Engineer: The target is replication restart protein PriB, and the binder is an antibody Fv with chains HC and LC, each numbered sequentially.
Target sequence: MNTLELSARVLECGAMRHTPAGLPALELLLVHESEVVEAGHPRRVELTISAVALGDLALLLADTPLGTEMQVQGFLAPARKDSVKVKLHLQQARRIAGSMGRDPLVG
Starting HC and LC sequences: VH: QVQLVESGPGRVKPSQTLSLTCTVSGDSSSSDIIGWNWIRQPAGKELEWIGRIVDDGFKTYNPSLKSRVTISVDRSKNEFSLTLNSVTAADTAVYFCGRSSEYIPLAYWGQGTLVTVSS VL: AIQMTQSPSTLSASVGDRVTITCRASQDIDSSLAWYQQKPGKAPKLLIYDATKLQSGVPTRFSGSGSGTEFTLTISSLQPDDFASYYCQQYYRGYTFGRGTKVEIK

Co-folded model of the target and the binder:
Amino acid sequence: MNTLELSARVLECGAMRHTPAGLPALELLLVHESEVVEAGHPRRVELTISAVALGDLALLLADTPLGTEMQVQGFLAPARKDSVKVKLHLQQARRIAGSMGRDPLVG
Amino acid sequence: QVQLVESGPGRVKPSQTLSLTCTVSGDSSSSDIIGWNWIRQPAGKELEWIGRIVDDGFKTYNPSLKSRVTISVDRSKNEFSLTLNSVTAADTAVYFCGRSSEYIPLAYWGQGTLVTVSS
Amino acid sequence: AIQMTQSPSTLSASVGDRVTITCRASQDIDSSLAWYQQKPGKAPKLLIYDATKLQSGVPTRFSGSGSGTEFTLTISSLQPDDFASYYCQQYYRGYTFGRGTKVEIK
Repeated sequence: MNTLELSARVLECGAMRHTPAGLPALELLLVHESEVVEAGHPRRVELTISAVALGDLALLLADTPLGTEMQVQGFLAPARKDSVKVKLHLQQARRIAGSMGRDPLVG
Repeated sequence: QVQLVESGPGRVKPSQTLSLTCTVSGDSSSSDIIGWNWIRQPAGKELEWIGRIVDDGFKTYNPSLKSRVTISVDRSKNEFSLTLNSVTAADTAVYFCGRSSEYIPLAYWGQGTLVTVSS
Repeated sequence: AIQMTQSPSTLSASVGDRVTITCRASQDIDSSLAWYQQKPGKAPKLLIYDATKLQSGVPTRFSGSGSGTEFTLTISSLQPDDFASYYCQQYYRGYTFGRGTKVEIK
């Protein structure tokens, strides 16, 4: 199983590009903040992670405003063939609404 | 091993439509995202990418040719095709088909087929 | 469209020479850069992808370097089979080829 879910805020949104095969690809830089319990102790987590959306999801997320808060789901994969660097490959993304509902993003 | 072979007429008259087919053979993984590309090369000149269709229908064309080009795929025959409308002598070139994949651009090329546009 | 400027256009060399070919992109393409070898009457053959990664079956005397906008193909010790034309290609957005470098016997 290779599944990751995060609440995150968009820190950077790149220009549209293509994968080597030719799918639309959108690079994002996401920041996550939370508090978790680890070995019985509360711990604050701040995390910045590179993410990529491919195909239809890339088109949907194009021009996402910086600072947009989202709930994302995806998996980790190498940034390039045989690379030790990883990226979060987005499969779903939904904007987080405050007390008001918002149209969800299609993933 | 994947092999690509171009086929089509070697000569096309000006103002007519050039049509080529690329036949794909050999084992290919159905789990890979595959790009089906056309590239051409006029004699003694640079390689020019014509365009691409990805398995799921995303098409991208060279802007200089976009108004005249159609690329399509027939998965039941393991073929993909190029249609170039309203040809002129400037379209005379060797035409190659090429296959790109998830991490690697054009690892597989056909042998090329010369198309001459002449009266 | 992303333009690729390749130099030199022609290079004369002897067997055993170290050969260097450069390619410059008109914008940052990260590492989305490939190198191809082409002999007369043949299709191009992929040598290097992702700027630095050697394609399977390609001799180790070939190497690639660079990222962003500046890229280099190096042949550490030229062999008789290496007299050919060489092309760079970006695949960051669409495909664009350099104009090529012909490596000729001195």

Analyst: Every structure and outcome here is computed, not measured: each effect comes from comparing how a structure prediction model rates the interface with and without the change.

Engineer: First candidate, against the starting design as the baseline: would HC Ile34Val + HC Pro105Asn likely compromise the hold of the binder on the target?

Analyst: Yes, a weaker hold is predicted, so the baseline stands. HC Ile34 only grazes target Ala21, and HC Pro105 only grazes target Pro20. The model gives no reliable placement for the variant. Asparagine swaps a nonpolar side chain for a polar one near a proline, which may not help, but the two substitutions can't be separated.

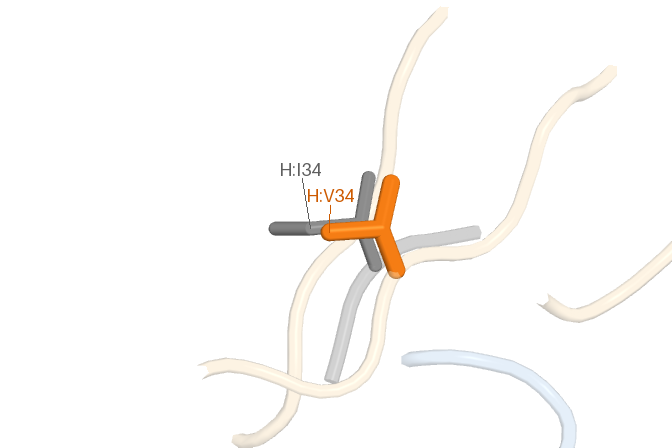
Close-up of HC Ile34Val, old side chain gray and new one orange; target residues are blue in such views, but none is close enough to be drawn here. Only one of the repeated predictions is pictured each time, with dashes for its possible hydrogen bonds; only those that persist from model to model count as bonds in the text.

Engineer: Categorise HC Ser100Asp + LC Arg93Gly: affinity-enhancing, affinity-reducing, or affinity-neutral.

Analyst: Affinity-reducing by prediction, and by a large margin; the baseline is kept. In it, the HC Ser100 side chain hydrogen-bonds to the backbone of target Pro20 and Ala21, and the LC Arg93 side chain does the same to target Met16. The new pose is unreliable. Glycine has no side chain to replace arginine's bond, a likely part of the loss.

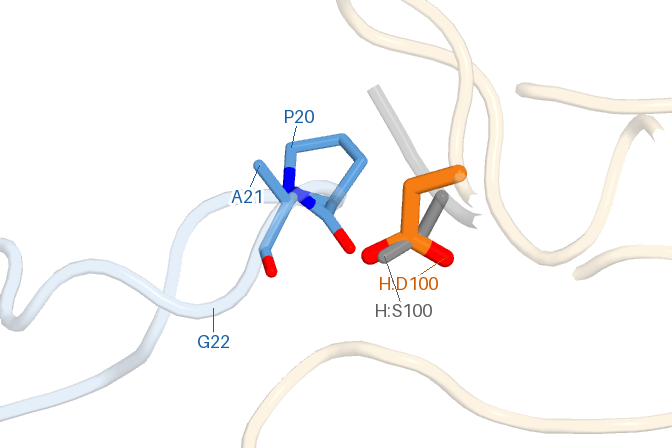
Close-up of HC Ser100Asp laid onto the earlier design's pose, with target Pro20, Ala21 and Gly22.

Engineer: Is HC Ser100Asp + LC Arg93Tyr harmful or helpful? That puts a large side chain at LC 93 instead of none.

Analyst: Harmful, apparently, with another large predicted drop, so the baseline doesn't move. The same two baseline hydrogen bonds are at stake, and again the pose can't be trusted. Filling LC 93 with an aromatic ring doesn't rescue the candidate. Ser100Asp is common to both failures, which makes it a suspect, though neither candidate tests it alone.

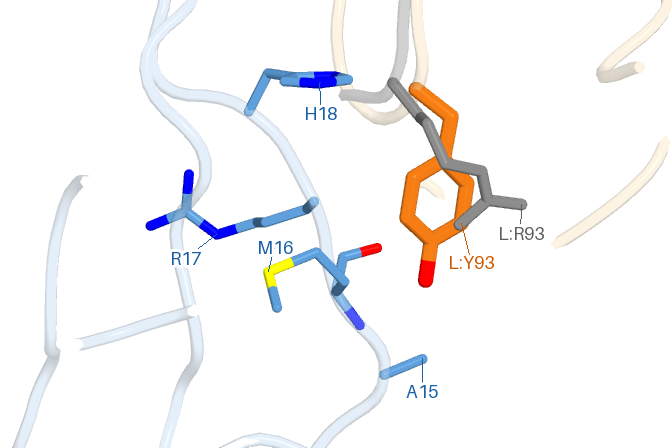
Close-up of LC Arg93Tyr laid onto the earlier design's pose, with target Ala15, Met16, Arg17 and His18.

Engineer: Could you advise me whether HC Phe58Leu + LC Arg93Ser weakens or strengthens the grip of this binder on the target?

Analyst: It weakens it, according to the prediction, and the baseline remains. HC Phe58 packs against target Leu23, Pro24, Gly55 and Asp56, while LC Arg93 holds the Met16 backbone. No dependable pose shows what replaces them. Leucine is still greasy but smaller than phenylalanine, and serine is much shorter than arginine; lost reach at either site could contribute.

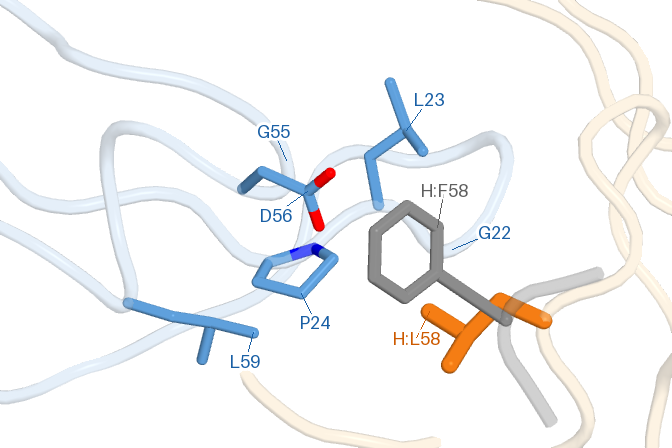
Close-up of HC Phe58Leu, with target Gly22, Leu23, Pro24, Gly55, Asp56 and Leu59.

Engineer: Thinking about HC Ile33Arg + LC Tyr49Arg for the binder. Worth it?

Analyst: Not for binding; no real change is predicted, and the baseline stays. HC Ile33 packs on target Ala21 and Leu23; Arg33 keeps only Leu23. LC Tyr49 lightly touches target Lys81, but Arg49 has no steady contact, perhaps because like charges repel. HC Arg52 now packs on Ala21, while HC Ser100 loses its bond to Ala21 and LC Asp50 its salt bridge with target Arg80. Those losses make the flat result hard to explain.

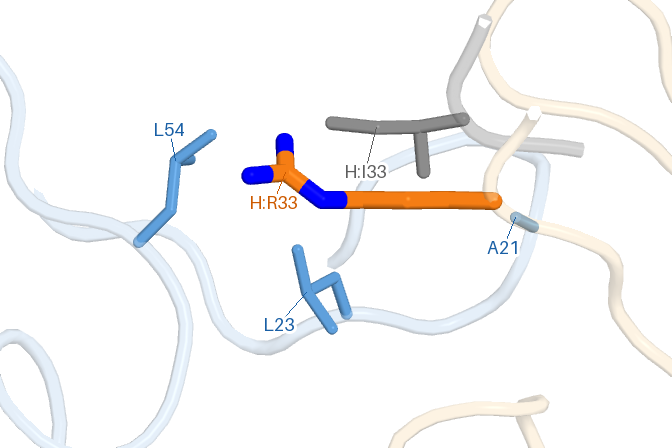
Close-up of HC Ile33Arg, with target Ala21, Leu23 and Leu54.

Engineer: Does HC Phe58Trp + LC Gly94Asp compromise recognition of the target?

Analyst: No, predicted recognition is about the same, and the baseline is unchanged. HC Trp58 keeps all of phenylalanine's contacts and adds target Leu59, as a larger aromatic can. HC Arg52 gains a hydrogen bond to target His18, and HC Thr60 packs there too. Against that, LC 94 gives up its backbone hydrogen bond to His18, keeping a light touch, and LC Arg93 loses Met16. Gains and losses may roughly cancel.

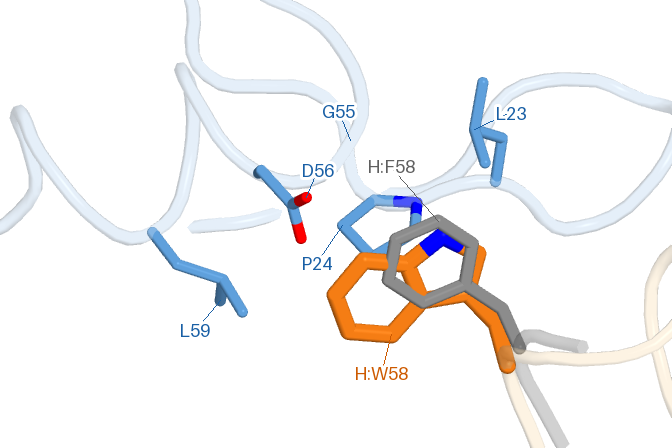
Close-up of HC Phe58Trp, with target Leu23, Pro24, Gly55, Asp56 and Leu59.

Engineer: Would HC Ser100Arg + LC Tyr92Val likely compromise the hold? The charge at HC 100 is now positive.

Analyst: Yes, a much weaker hold is predicted; the baseline stands. HC Ser100 bonds to the Pro20 and Ala21 backbone, while LC Tyr92 packs on target Arg17 and shares a backbone-to-backbone hydrogen bond with His18. The variant's pose is unreliable. Aspartate and arginine carry opposite charges but are both bigger than serine, so size may matter more than charge at HC 100. Valine also removes an aromatic ring, so the blame is shared.

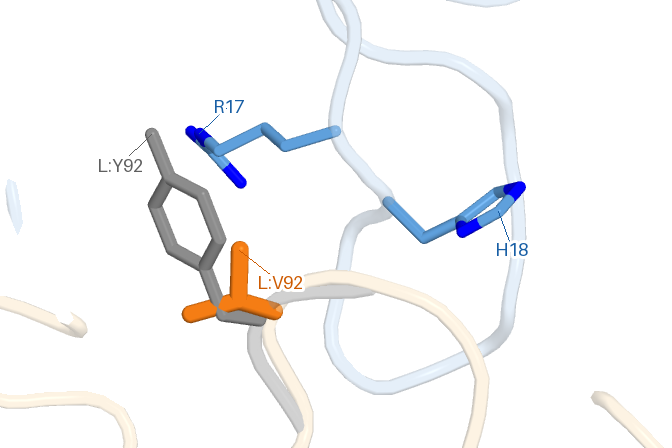
Close-up of LC Tyr92Val laid onto the earlier design's pose, with target Arg17 and His18.

Engineer: Categorise HC Phe58Gly + HC Glu102Leu + LC Tyr49Trp + LC Tyr91Phe.

Analyst: Affinity-reducing, by prediction, so the baseline holds. HC Gly58 has no steady contact where phenylalanine packed on four residues, and HC Ser100 loses its bond to Ala21. There are gains: HC Leu102 packs on target Thr19, LC Trp49 on Lys81, and HC Pro105 on Pro20, while HC Arg52 packs on Ala21 and bonds to the Pro20 backbone. LC Phe91 still packs on Pro20. The missing bulk at HC 58 probably outweighs these, though four substitutions are mixed.

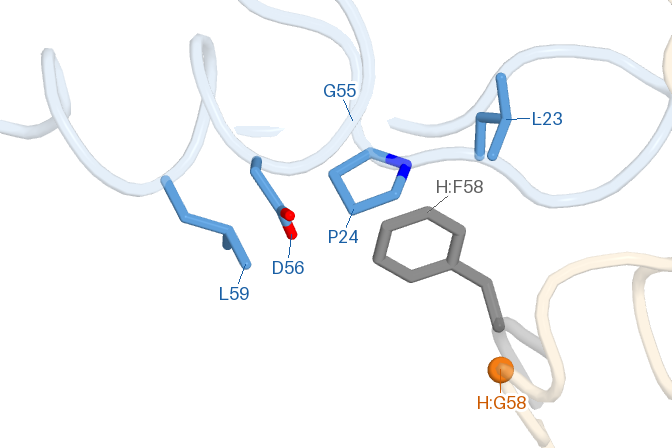
Close-up of HC Phe58Gly, with target Leu23, Pro24, Gly55, Asp56 and Leu59.

Engineer: Is HC Arg52Tyr + HC Phe58Leu harmful or helpful?

Analyst: Helpful, apparently: a clear predicted gain, and this candidate becomes the baseline. HC Tyr52 still packs on target Gly22, and Leu58 keeps Pro24 and Gly55 but drops Leu23 and Asp56. HC Pro105 now packs on Pro20, yet HC Ser100's bond to Ala21 and LC Gly94's to His18 disappear. The contacts alone don't account for the gain; an uncharged aromatic may simply suit the surface at Gly22 better than arginine.

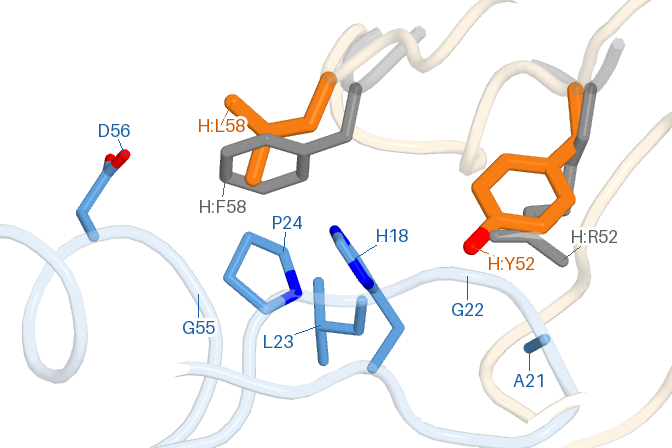
Close-up of HC Arg52Tyr and HC Phe58Leu, with target His18, Ala21, Gly22, Leu23, Pro24, Gly55 and Asp56.

Engineer: On that baseline, does HC Asp56Gln + HC Ser101Asp + LC Ser31Asp + LC Arg93Lys weaken or strengthen the grip?

Analyst: It strengthens it, by prediction, and becomes the new baseline. LC Ser31 merely brushes target Arg80, whereas Asp31 forms a salt bridge with it; opposite charges offer the plainest reason. HC Gln56 touches Leu23 as lightly as Asp56 did, and HC Asp101 keeps the backbone-to-backbone bond with Ala21. LC Lys93 trades the Met16 bond for packing on His18, where HC Tyr52 and Thr60 also gain contacts. No single substitution can claim the whole gain.

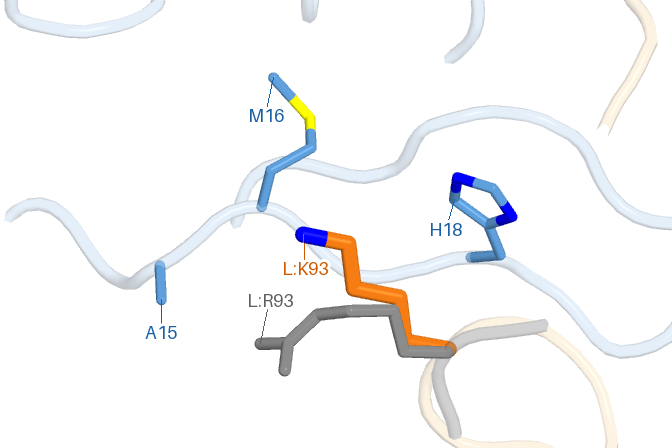
Close-up of LC Arg93Lys, with target Ala15, Met16 and His18.

Engineer: Thinking about HC Asp32Gly + HC Thr60Asp. Worth it?

Analyst: Probably, yes: a further gain in binding is predicted, and the baseline moves here. HC 32 has no steady target contact before or after. HC Asp60 touches His18 more lightly than Thr60 did, while the LC Gly94 backbone bond to His18 returns. That bond may help, but the contacts don't show which substitution matters.

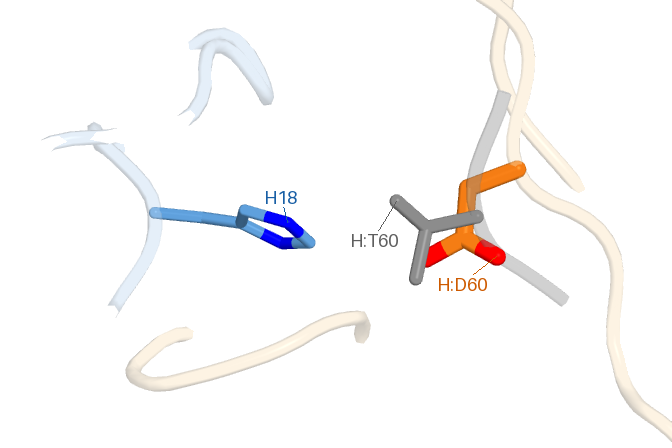
Close-up of HC Thr60Asp, with target His18.

Engineer: Does LC Ser32Gly + LC Lys93Arg compromise recognition?

Analyst: No, predicted recognition is essentially unaffected, and the baseline stays put. LC Ser32 hydrogen-bonds to target Arg17; Gly32, lacking a side chain, only brushes it. LC Arg93 regains the Met16 backbone bond, where Lys93 made only light contacts. HC Val54 stops packing on Leu23. One bond gained for one lost could explain the balance.

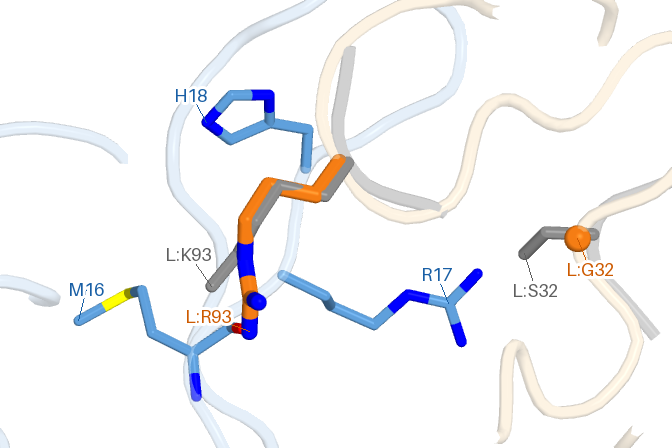
Close-up of LC Ser32Gly and LC Lys93Arg, with target Met16, Arg17 and His18.

Engineer: Would HC Ile34Tyr + HC Asp101Asn + LC Lys53Thr + LC Lys93Arg likely compromise the hold?

Analyst: Yes, the hold is predicted to weaken, so the baseline is retained. HC Tyr34 touches Ala21 as lightly as isoleucine did, HC Asn101 keeps its backbone bond there, and LC Arg93 again bonds to Met16. LC Thr53 loses only a faint touch on Arg80 and Lys81. These contacts don't explain the drop.

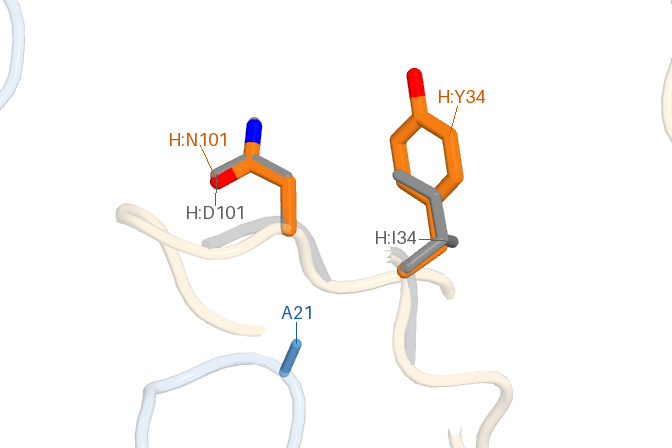
Close-up of HC Ile34Tyr and HC Asp101Asn, with target Ala21.

Engineer: Categorise HC Ile34Met + LC Lys53Thr, with threonine at LC 53 again.

Analyst: Affinity-enhancing, by prediction, and it becomes the baseline. HC Met34 still just grazes Ala21, and LC Thr53 has no steady contact. HC Ile33 and Val54 even stop packing on Leu23, so the contacts don't show a gain. Removing lysine's positive charge near Arg80 and Lys81 may ease repulsion, though that benefit wasn't enough in the previous candidate.

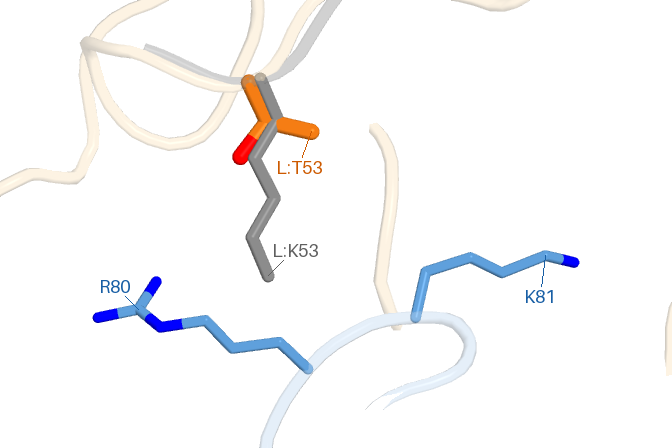
Close-up of LC Lys53Thr, with target Arg80 and Lys81.

Engineer: Is HC Tyr103Met + LC Ser32Trp harmful or helpful?

Analyst: Harmful, apparently, with a large predicted loss; the baseline stands. HC Tyr103 packs on target Pro78, Arg80 and Lys81, and its side chain bonds to the Pro78 backbone. LC Ser32 bonds to Arg17. The variant has no trustworthy pose. Methionine can't replace tyrosine's hydroxyl or ring, a likely cause, but bulky Trp32 could also contribute.

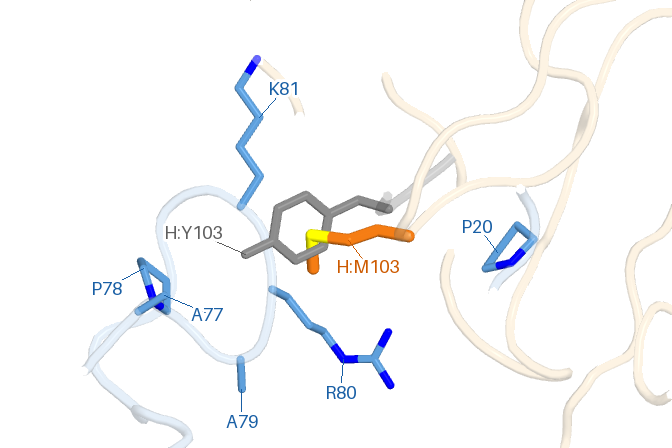
Close-up of HC Tyr103Met, with target Pro20, Ala77, Pro78, Ala79, Arg80 and Lys81.

Engineer: Which design is best overall?

Analyst: The one with HC Ile34Met + LC Lys53Thr, which is predicted to be far better than the start.
Final HC and LC sequences: VH: QVQLVESGPGRVKPSQTLSLTCTVSGDSSSSGIMGWNWIRQPAGKELEWIGYIVDQGLKDYNPSLKSRVTISVDRSKNEFSLTLNSVTAADTAVYFCGRSDEYIPLAYWGQGTLVTVSS VL: AIQMTQSPSTLSASVGDRVTITCRASQDIDDSLAWYQQKPGKAPKLLIYDATTLQSGVPTRFSGSGSGTEFTLTISSLQPDDFASYYCQQYYKGYTFGRGTKVEIK

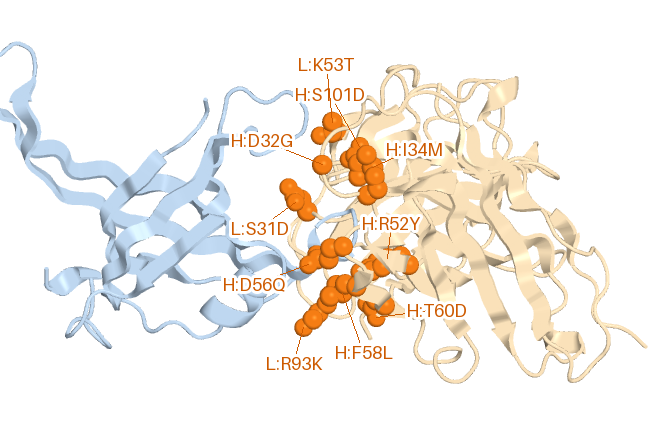
The whole final complex, target pale blue and binder pale orange, with side chains that differ from the start shown as orange spheres.

Engineer: What does this target want from a binder?

Analyst: The predictions favor acids facing its basic patch: LC Asp31 and Asp50 pair with Arg80, and LC Asp30 with Arg17, though Asp30 also sits near target Glu27. Avoid adding positive charge there without a clear partner.

Around Pro78 to Lys81, keep HC Tyr103, for its ring and hydroxyl. Along Arg17 to Ala21, keep LC Tyr91, Tyr92 and Tyr95 and the backbone bonds of LC Gly94 and HC 101. Keep HC Ser100 small: every larger replacement came with a large predicted loss, though always beside another change.

Near Gly22 to Pro24, HC Tyr52 and a greasy HC 58 look favorable. Leucine at 58 both lost and won depending on its partner, tryptophan was neutral, and glycine lost its contacts. LC 93 seems to favor a long basic side chain, lysine or arginine; glycine, serine and tyrosine all appeared in losing candidates. At HC 34, methionine appeared in a gain, valine and tyrosine in losses, but none was tested alone.